Engineer: The starting design is a 74-residue minibinder against a MarR family transcriptional regulator from Eubacteriales.

Target: MKNYSSDNIGYLINKASRSLRWQLNKSLEKYNITSTQWSVLKDLNILSEKNRNQEATPAAIANRLNMDRPTMSGVMNRLVKNGWIKTETNPGDKRSQIINLTDKSKDVLFELEALSDEILIQALKEFETEEKEILKGLLIRIIDNLT

Starting binder: GMSEEELAQGLSTLQQLKESGDFEAFRREARRVLRAIGEKDDDDAVDRQAERAEFADNDEQVEELLKFLEKKIQ

A model of the two together, with the target as the first chain:
């Protein structure tokens, strides 16, 4: 019905991205965490699954997530206060801390990944498998052209 | 931080931006106001809404953010 020119492709990509992120952020409400806090928990989970716990220092996490130190400090304080993480003295460097997920976090990580998957399933509802593969390929080509 | 007068003005501006449909300006102003409240109150719910404001893109989403702000500013 509405006539879109090629100039509208960028607008549509941005609008789709905002819609997905709006829904993802809403799913975090159930657990009373922010998306920034969630990013920290995901980073820690990846390290734990790969037995790279020595890289789980506040400084290293901030670097991986491209986060400034004051923001990281505040995020860590809230995560500790609310029982999502715990800290211990780094045996290799007593001036730093190692950050570990609590059992509460491990239980929730599984549930939140499932909720994130559900949002994408809804966004792609009634897409055929071939349409999903074409879309994925086209988005990858855009990314490659701009990097 | 923001004074009560500054918060009231921010809410009034957001209501005008909603009425005009200027979602880009709404996203910027809403994030600014919500972050100021979140820093003062140290409140994860407000911080989550400040993050969410960046993605507001239709009337329903903007109204949801405005209702949250109105409740918080009382």
């Amino acid at each position: 019905m509405k006539n879109y020119s090629s100039d509208n492709i960028g607008y549509l990509i941005n609008k789709a991205s905002r819609s997905l992120r709006w829904q993802l952020n809403k799913s975090l409400e159930k657990y009373n965490i922010t998306s920034t806090q969630w990013s920290v928990l995901k980073d820690l989970n990846i390290l734990s699954e790969k037995n790279r716990n020595q890289e789980a220092t506040p400084a290293a996490i901030a670097n991986r997530l491209n986060m400034d130190r004051p923001t990281m400090s505040g995020v860590m304080n809230r995560l500790v206060k609310n029982g999502w993480i715990k800290t211990e003295t780094n045996p290799g460097d007593k001036r730093s801390q190692i950050i570990n997920l609590t059992d509460k976090s491990k239980d929730v990580l599984f549930e939140l990944e499932a909720l994130s998957d559900e949002i994408l399933i809804q966004a792609l509802k009634e897409f055929e498998t071939e349409e999903k593969e074409i879309l994925k390929g086209l988005l990858i080509r855009i990314i490659d052209n701009l990097t | 931080g923001m004074s009560e007068e500054e918060l009231a003005q921010g809410l009034s501006t957001l209501q005008q931006l909603k009425e005009s449909g200027d979602f880009e300006a709404f996203r910027r102003e809403a994030r600014r106001v919500l972050r100021a409240i979140g820093e003062k109150d140290d409140d994860d719910a407000v911080d989550r809404q400040a993050e969410r404001a960046e993605f507001a893109d239709n009337d329903e989403q903007v109204e949801e953010l405005l209702k949250f702000l109105e409740k918080k500013i009382q």

How does it sit?

Analyst: Mainly through its third helix. There, binder E51 hydrogen-bonds to target S35 and T36, while binder R52 and F55 lie around target W22. On either side, binder D42 and D44 form salt bridges with target R78, and binder D57 with target K15 and R18. All structures and binding outcomes here are computed, with no experiment behind them.

Engineer: With that design as the baseline, what does R48→F do? The binder's arginine rests against target L28 and E29 and hydrogen-bonds to target N32.

Analyst: It is predicted to impair binding severely, and the mutant has no reliable placement. A rigid aromatic ring may fit poorly where a flexible chain lay.

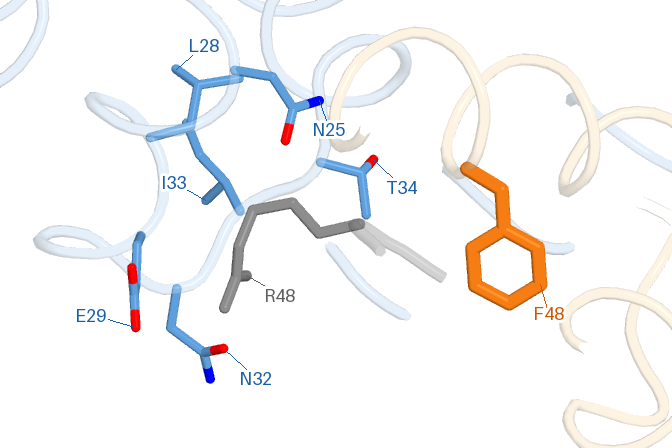
R48→F overlaid on the earlier pose near target L28, E29 and N32, with the old side chain gray, the new one orange and target residues blue. Dashes in these pictures mark polar contacts in a single prediction; only those that persist from model to model count as bonds in the text.

Engineer: What about E54→Y? This third-helix glutamate only grazes target R18.

Analyst: That swap is predicted to impair binding greatly, leaving the pose uncertain. So light a contact hardly explains it, though negative charge may help near this basic patch.

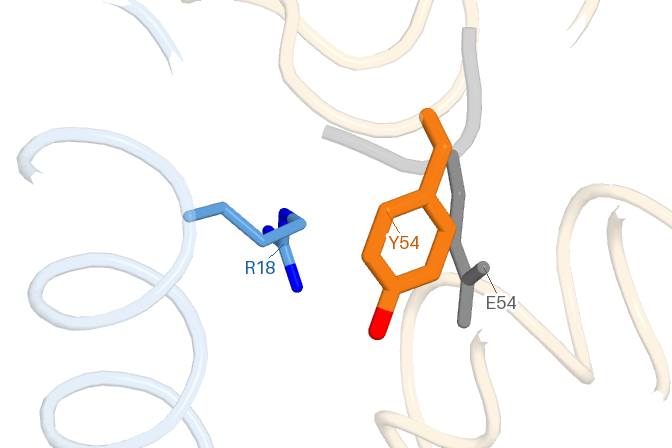
E54→Y beside target R18.

Engineer: On the binder's fourth helix, E64 just brushes target W22. And E64→W?

Analyst: The prediction is sharply impaired binding, with no dependable pose. The bulky ring might crowd target W22, but the original contact says little.

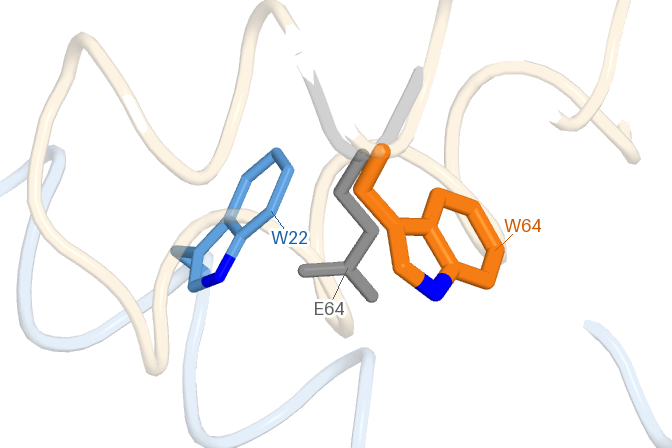
E64→W overlaid on the earlier pose near target W22.

Engineer: How does R48→I fare, replacing the arginine that meets target L28, E29 and N32?

Analyst: It is predicted to improve binding, so it enters the baseline. The isoleucine nestles against target E29, N32 and T34. Binder Q49 gains a hydrogen bond to target E29, and binder E51 gains one to target T34 plus a salt bridge with target R21. Binder D44 loses its bond to target Q37. A compact, branched hydrophobe probably lets the helix settle better than arginine or phenylalanine does.

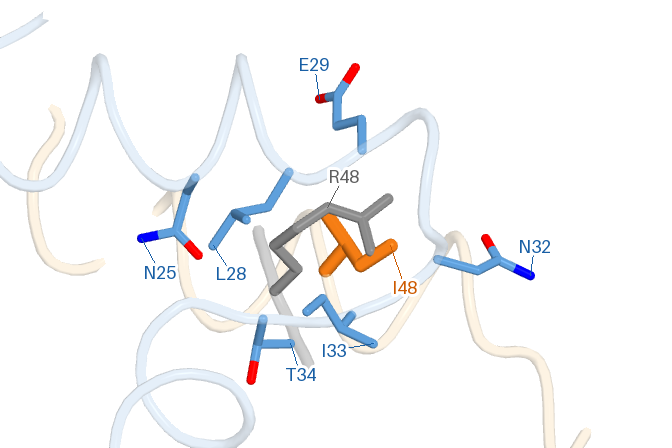
R48→I among target E29, N32 and T34.

Engineer: Binder A36, in the second helix, has no lasting target contact. What happens with A36→G?

Analyst: Binding is predicted to be impaired. Glycine makes no steady contact either, but its flexibility may destabilize the helix.

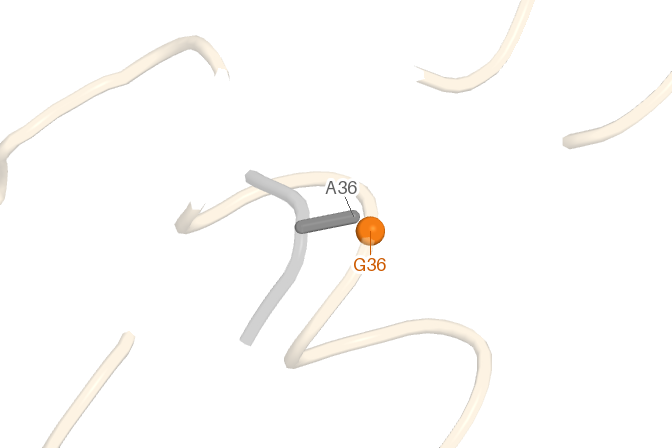
A36→G, with no target residue close enough to draw.

Engineer: And I37→L next door, another binder position without steady target contact?

Analyst: This mutant is also predicted to impair binding. The leucine stays off the interface, yet binder E51 loses its hydrogen bond to the backbone of target S35. A shift in the binder's internal packing could be responsible.

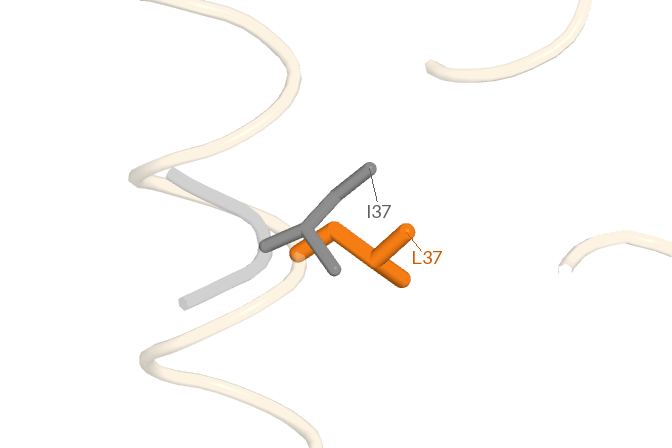
I37→L, with no target residue in drawing range.

Engineer: Binder Q49 now hydrogen-bonds to target E29. What comes of Q49→K?

Analyst: The swap is predicted to impair binding. Lysine does form a salt bridge with target E29, but binder E51 loses its links to target R21 and T34, and binder D42 its bridge to target K81. Binder E64 also ends up near the like-charged target E29. The new pair seems to cost more elsewhere than it brings.

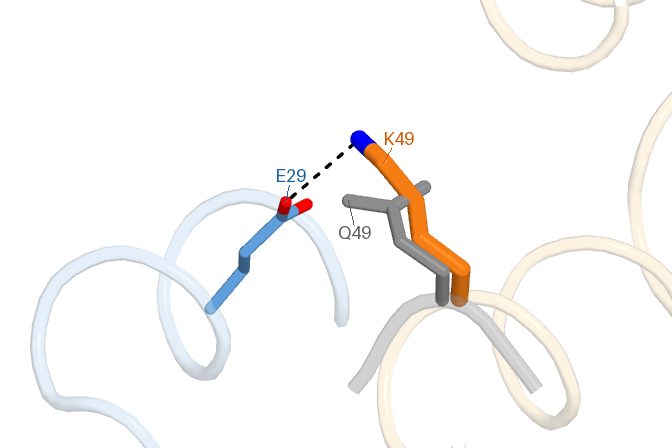
Q49→K beside target E29.

Engineer: Take R52→Y. The binder's arginine lies along target W22 and N25 and pairs with target E29, though it is close to the positive target K26.

Analyst: A large impairment of binding is predicted. Tyrosine touches target W22, N25 and K26 but cannot keep the salt bridge. Binder E51 also loses bonds to target R21, S35 and T36. Arginine's reach and charge apparently outweigh any repulsion from the lysine.

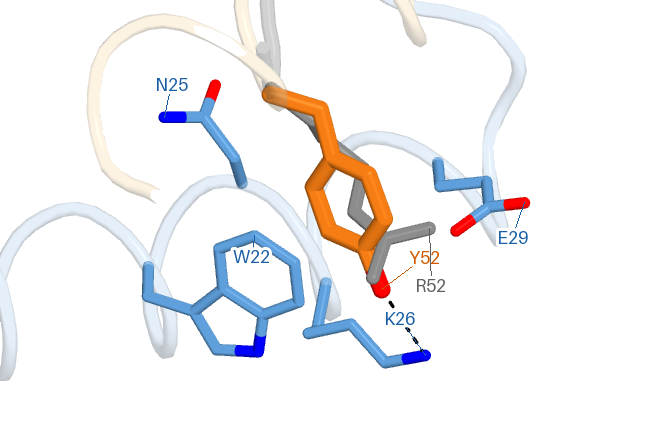
R52→Y among target W22, N25, K26 and E29.

Engineer: In a binder loop, D42 bridges to target R78 and K81. What does D42→W give?

Analyst: Impaired binding, according to the prediction. Tryptophan leans on target R78, but the salt bridges vanish, and binder E51 loses hydrogen bonds to target T34 and the T36 backbone. This spot likely needs charge more than surface area.

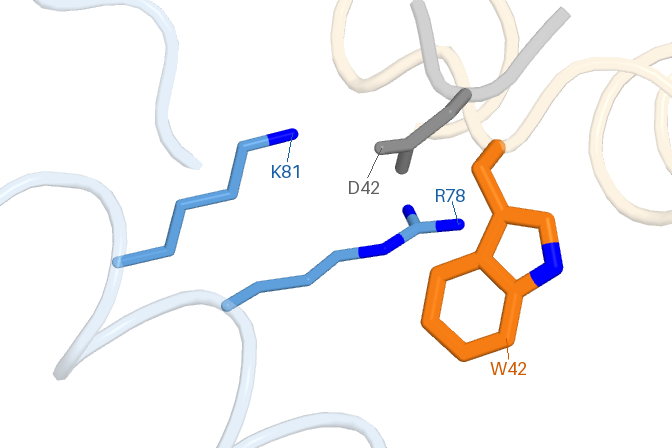
D42→W beside target R78 and K81.

Engineer: Binder F55 sits against target R18, R21 and W22. How about F55→K?

Analyst: It is predicted to impair binding heavily, and no trustworthy pose emerges. An aromatic ring suits tryptophan and the flat faces of arginines, whereas lysine presumably brings repulsion.

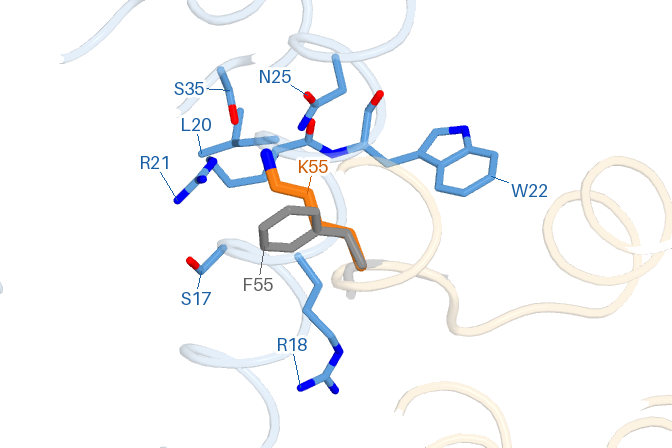
F55→K overlaid on the earlier pose near target R18, R21 and W22.

Engineer: And D43→Y, where the binder's loop aspartate makes only glancing contact with target R78?

Analyst: Here too, binding is predicted to be badly impaired, with the placement unresolved. The contact alone doesn't account for that. The aspartate may shape the loop or add useful negative charge.

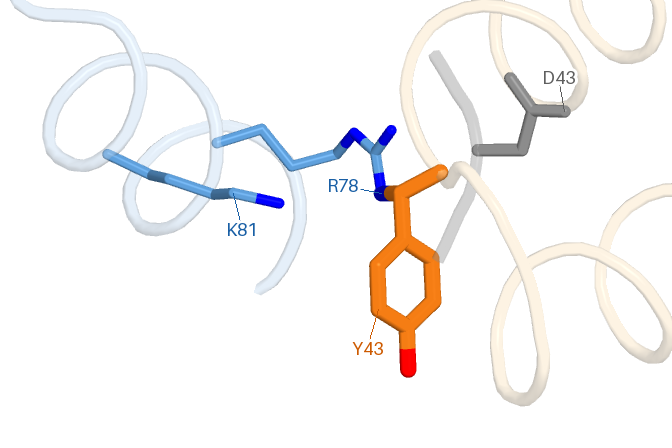
D43→Y near target R78 and K81.

Engineer: Binder I48 lies against target E29, N32 and T34. What follows from I48→K?

Analyst: The prediction has it impairing binding. Lysine hydrogen-bonds to target N32 and still touches T34, and binder D44 gains a bridge to target K81. However, binder Q49 loses its hydrogen bond to target E29, and binder R52 its packing there. Like arginine, a long charged chain seems to seat the helix less well.

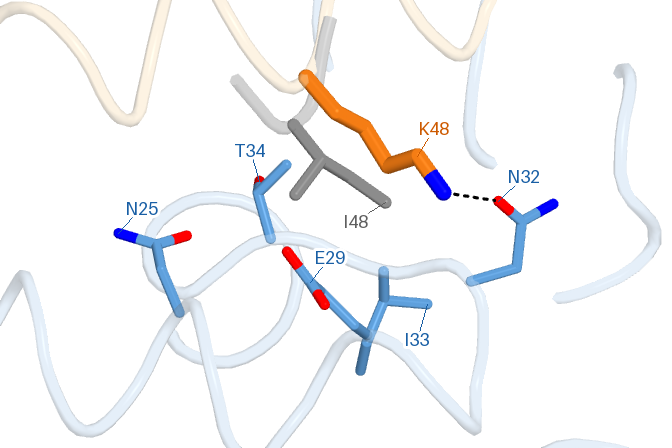
I48→K among target E29, N32 and T34.

Engineer: And I48→S, putting a small polar group in place of the isoleucine against those same residues?

Analyst: Serine is likewise predicted to impair binding. It scarcely reaches target E29, I33 and T34, and binder E51 loses its bridge to target R21. Taken together, the swaps here suggest a need for moderate nonpolar bulk.

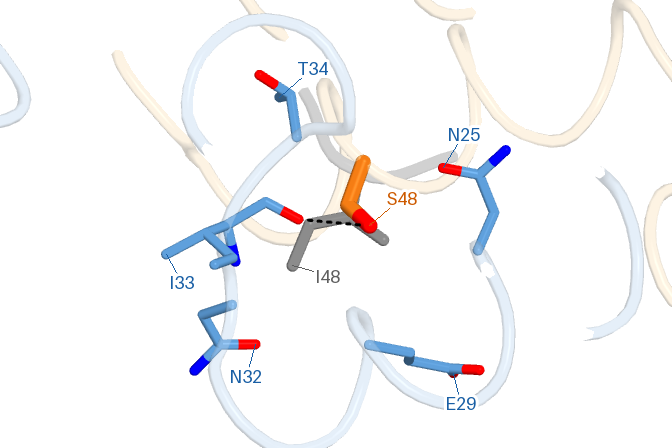
I48→S near target E29, I33 and T34.

Engineer: Consider E51→Y with D57→T. Binder E51 bonds to target R21, T34, S35 and T36, while binder D57 pairs with target K15 and R18.

Analyst: Together they are predicted to impair binding drastically, with no settled pose. Both remove carboxylates that held polar contacts, a plausible cause, but their shares cannot be separated.

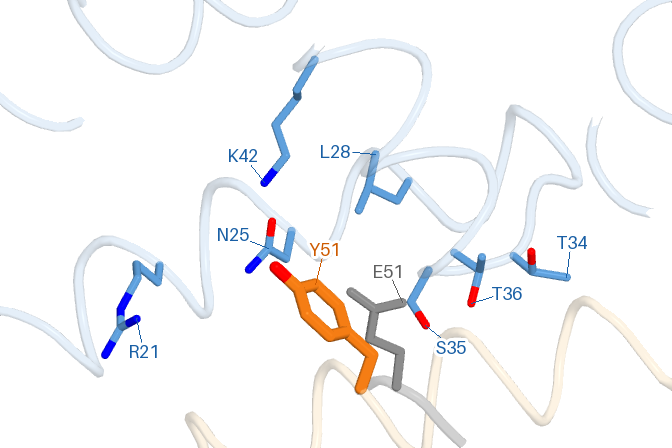
The E51→Y swap of this pair, near target R21, T34, S35 and T36.

Engineer: On the binder's third helix, D47 forms a salt bridge with target R78. What about D47→V?

Analyst: This one is predicted to improve binding and joins the baseline. Valine rests against target R78, perhaps covering the nonpolar part of its side chain. With binder D42 and D44 available to meet the charge, another aspartate may be dispensable.

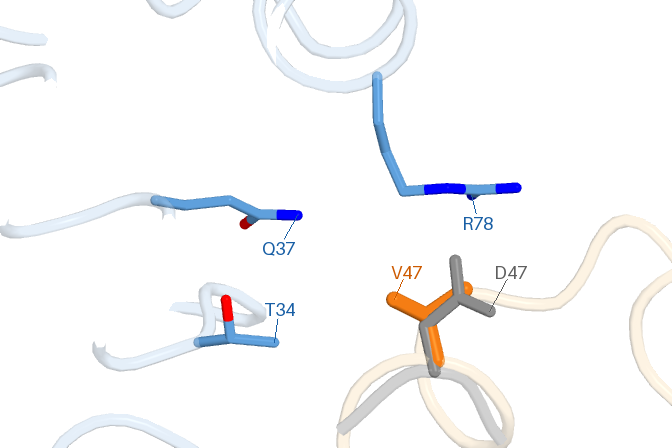
D47→V near target T34, Q37 and R78.

Engineer: What happens with R32→E and I37→L together? Neither second-helix binder residue has a steady target contact.

Analyst: The pair is predicted to improve binding, and both are kept. Neither new residue holds a target contact, so the interface offers no direct explanation. Added negative charge might suit this basic target, or the binder's fold might benefit. I37→L alone was unfavorable on an earlier baseline, but R32→E never appears alone, so neither can take the credit.

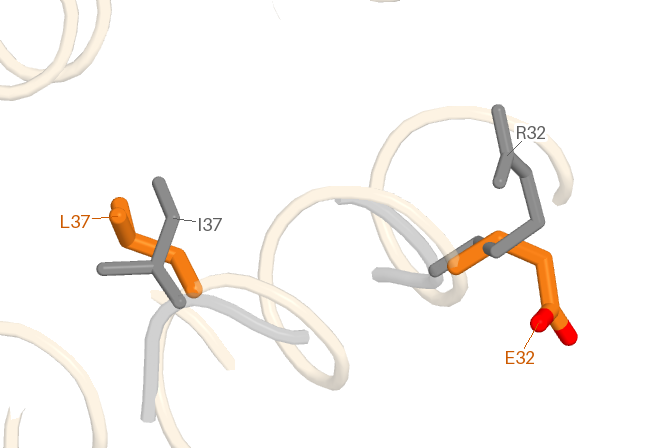
R32→E and I37→L, with no target residue near enough to show.

Engineer: Which design comes out best overall?

Analyst: That last mutant, carrying R32→E, I37→L, D47→V and R48→I. It has a confidently modelled interface and is predicted to bind far better than the start.

Final binder: GMSEEELAQGLSTLQQLKESGDFEAFRREAREVLRALGEKDDDDAVVIQAERAEFADNDEQVEELLKFLEKKIQ

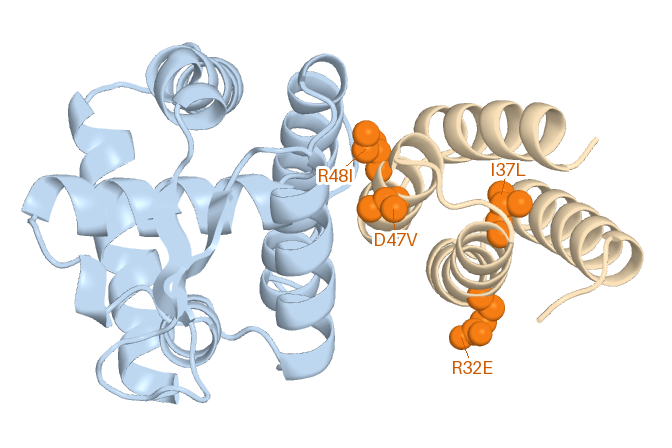
The final complex, with the target pale blue, the binder pale orange and side chains that differ from the start as orange spheres.

Engineer: So what does this target want from a binder?

Analyst: The predictions favor a helix that combines acidic anchors with well-sized hydrophobes. Binder E51 meets target R21 and the T34 to T36 stretch, binder D57 meets target K15 and R18, and binder D42 and D44 meet target R78. Binder 55 suits an aromatic against target W22 and the neighboring arginines. Facing target E29, glutamine is favored at binder 49 and arginine at 52. Branched nonpolar residues do best at binder 47 and 48.

The predictions discourage large aromatics in place of binder D42, D43, E54, E64 or R52, lysine at 49 or 55, and glycine at 36. At binder 48, they disfavor aromatic, long positive or very small side chains. A new salt bridge is best judged by what it does to the rest of the interface, especially the bonds around binder E51.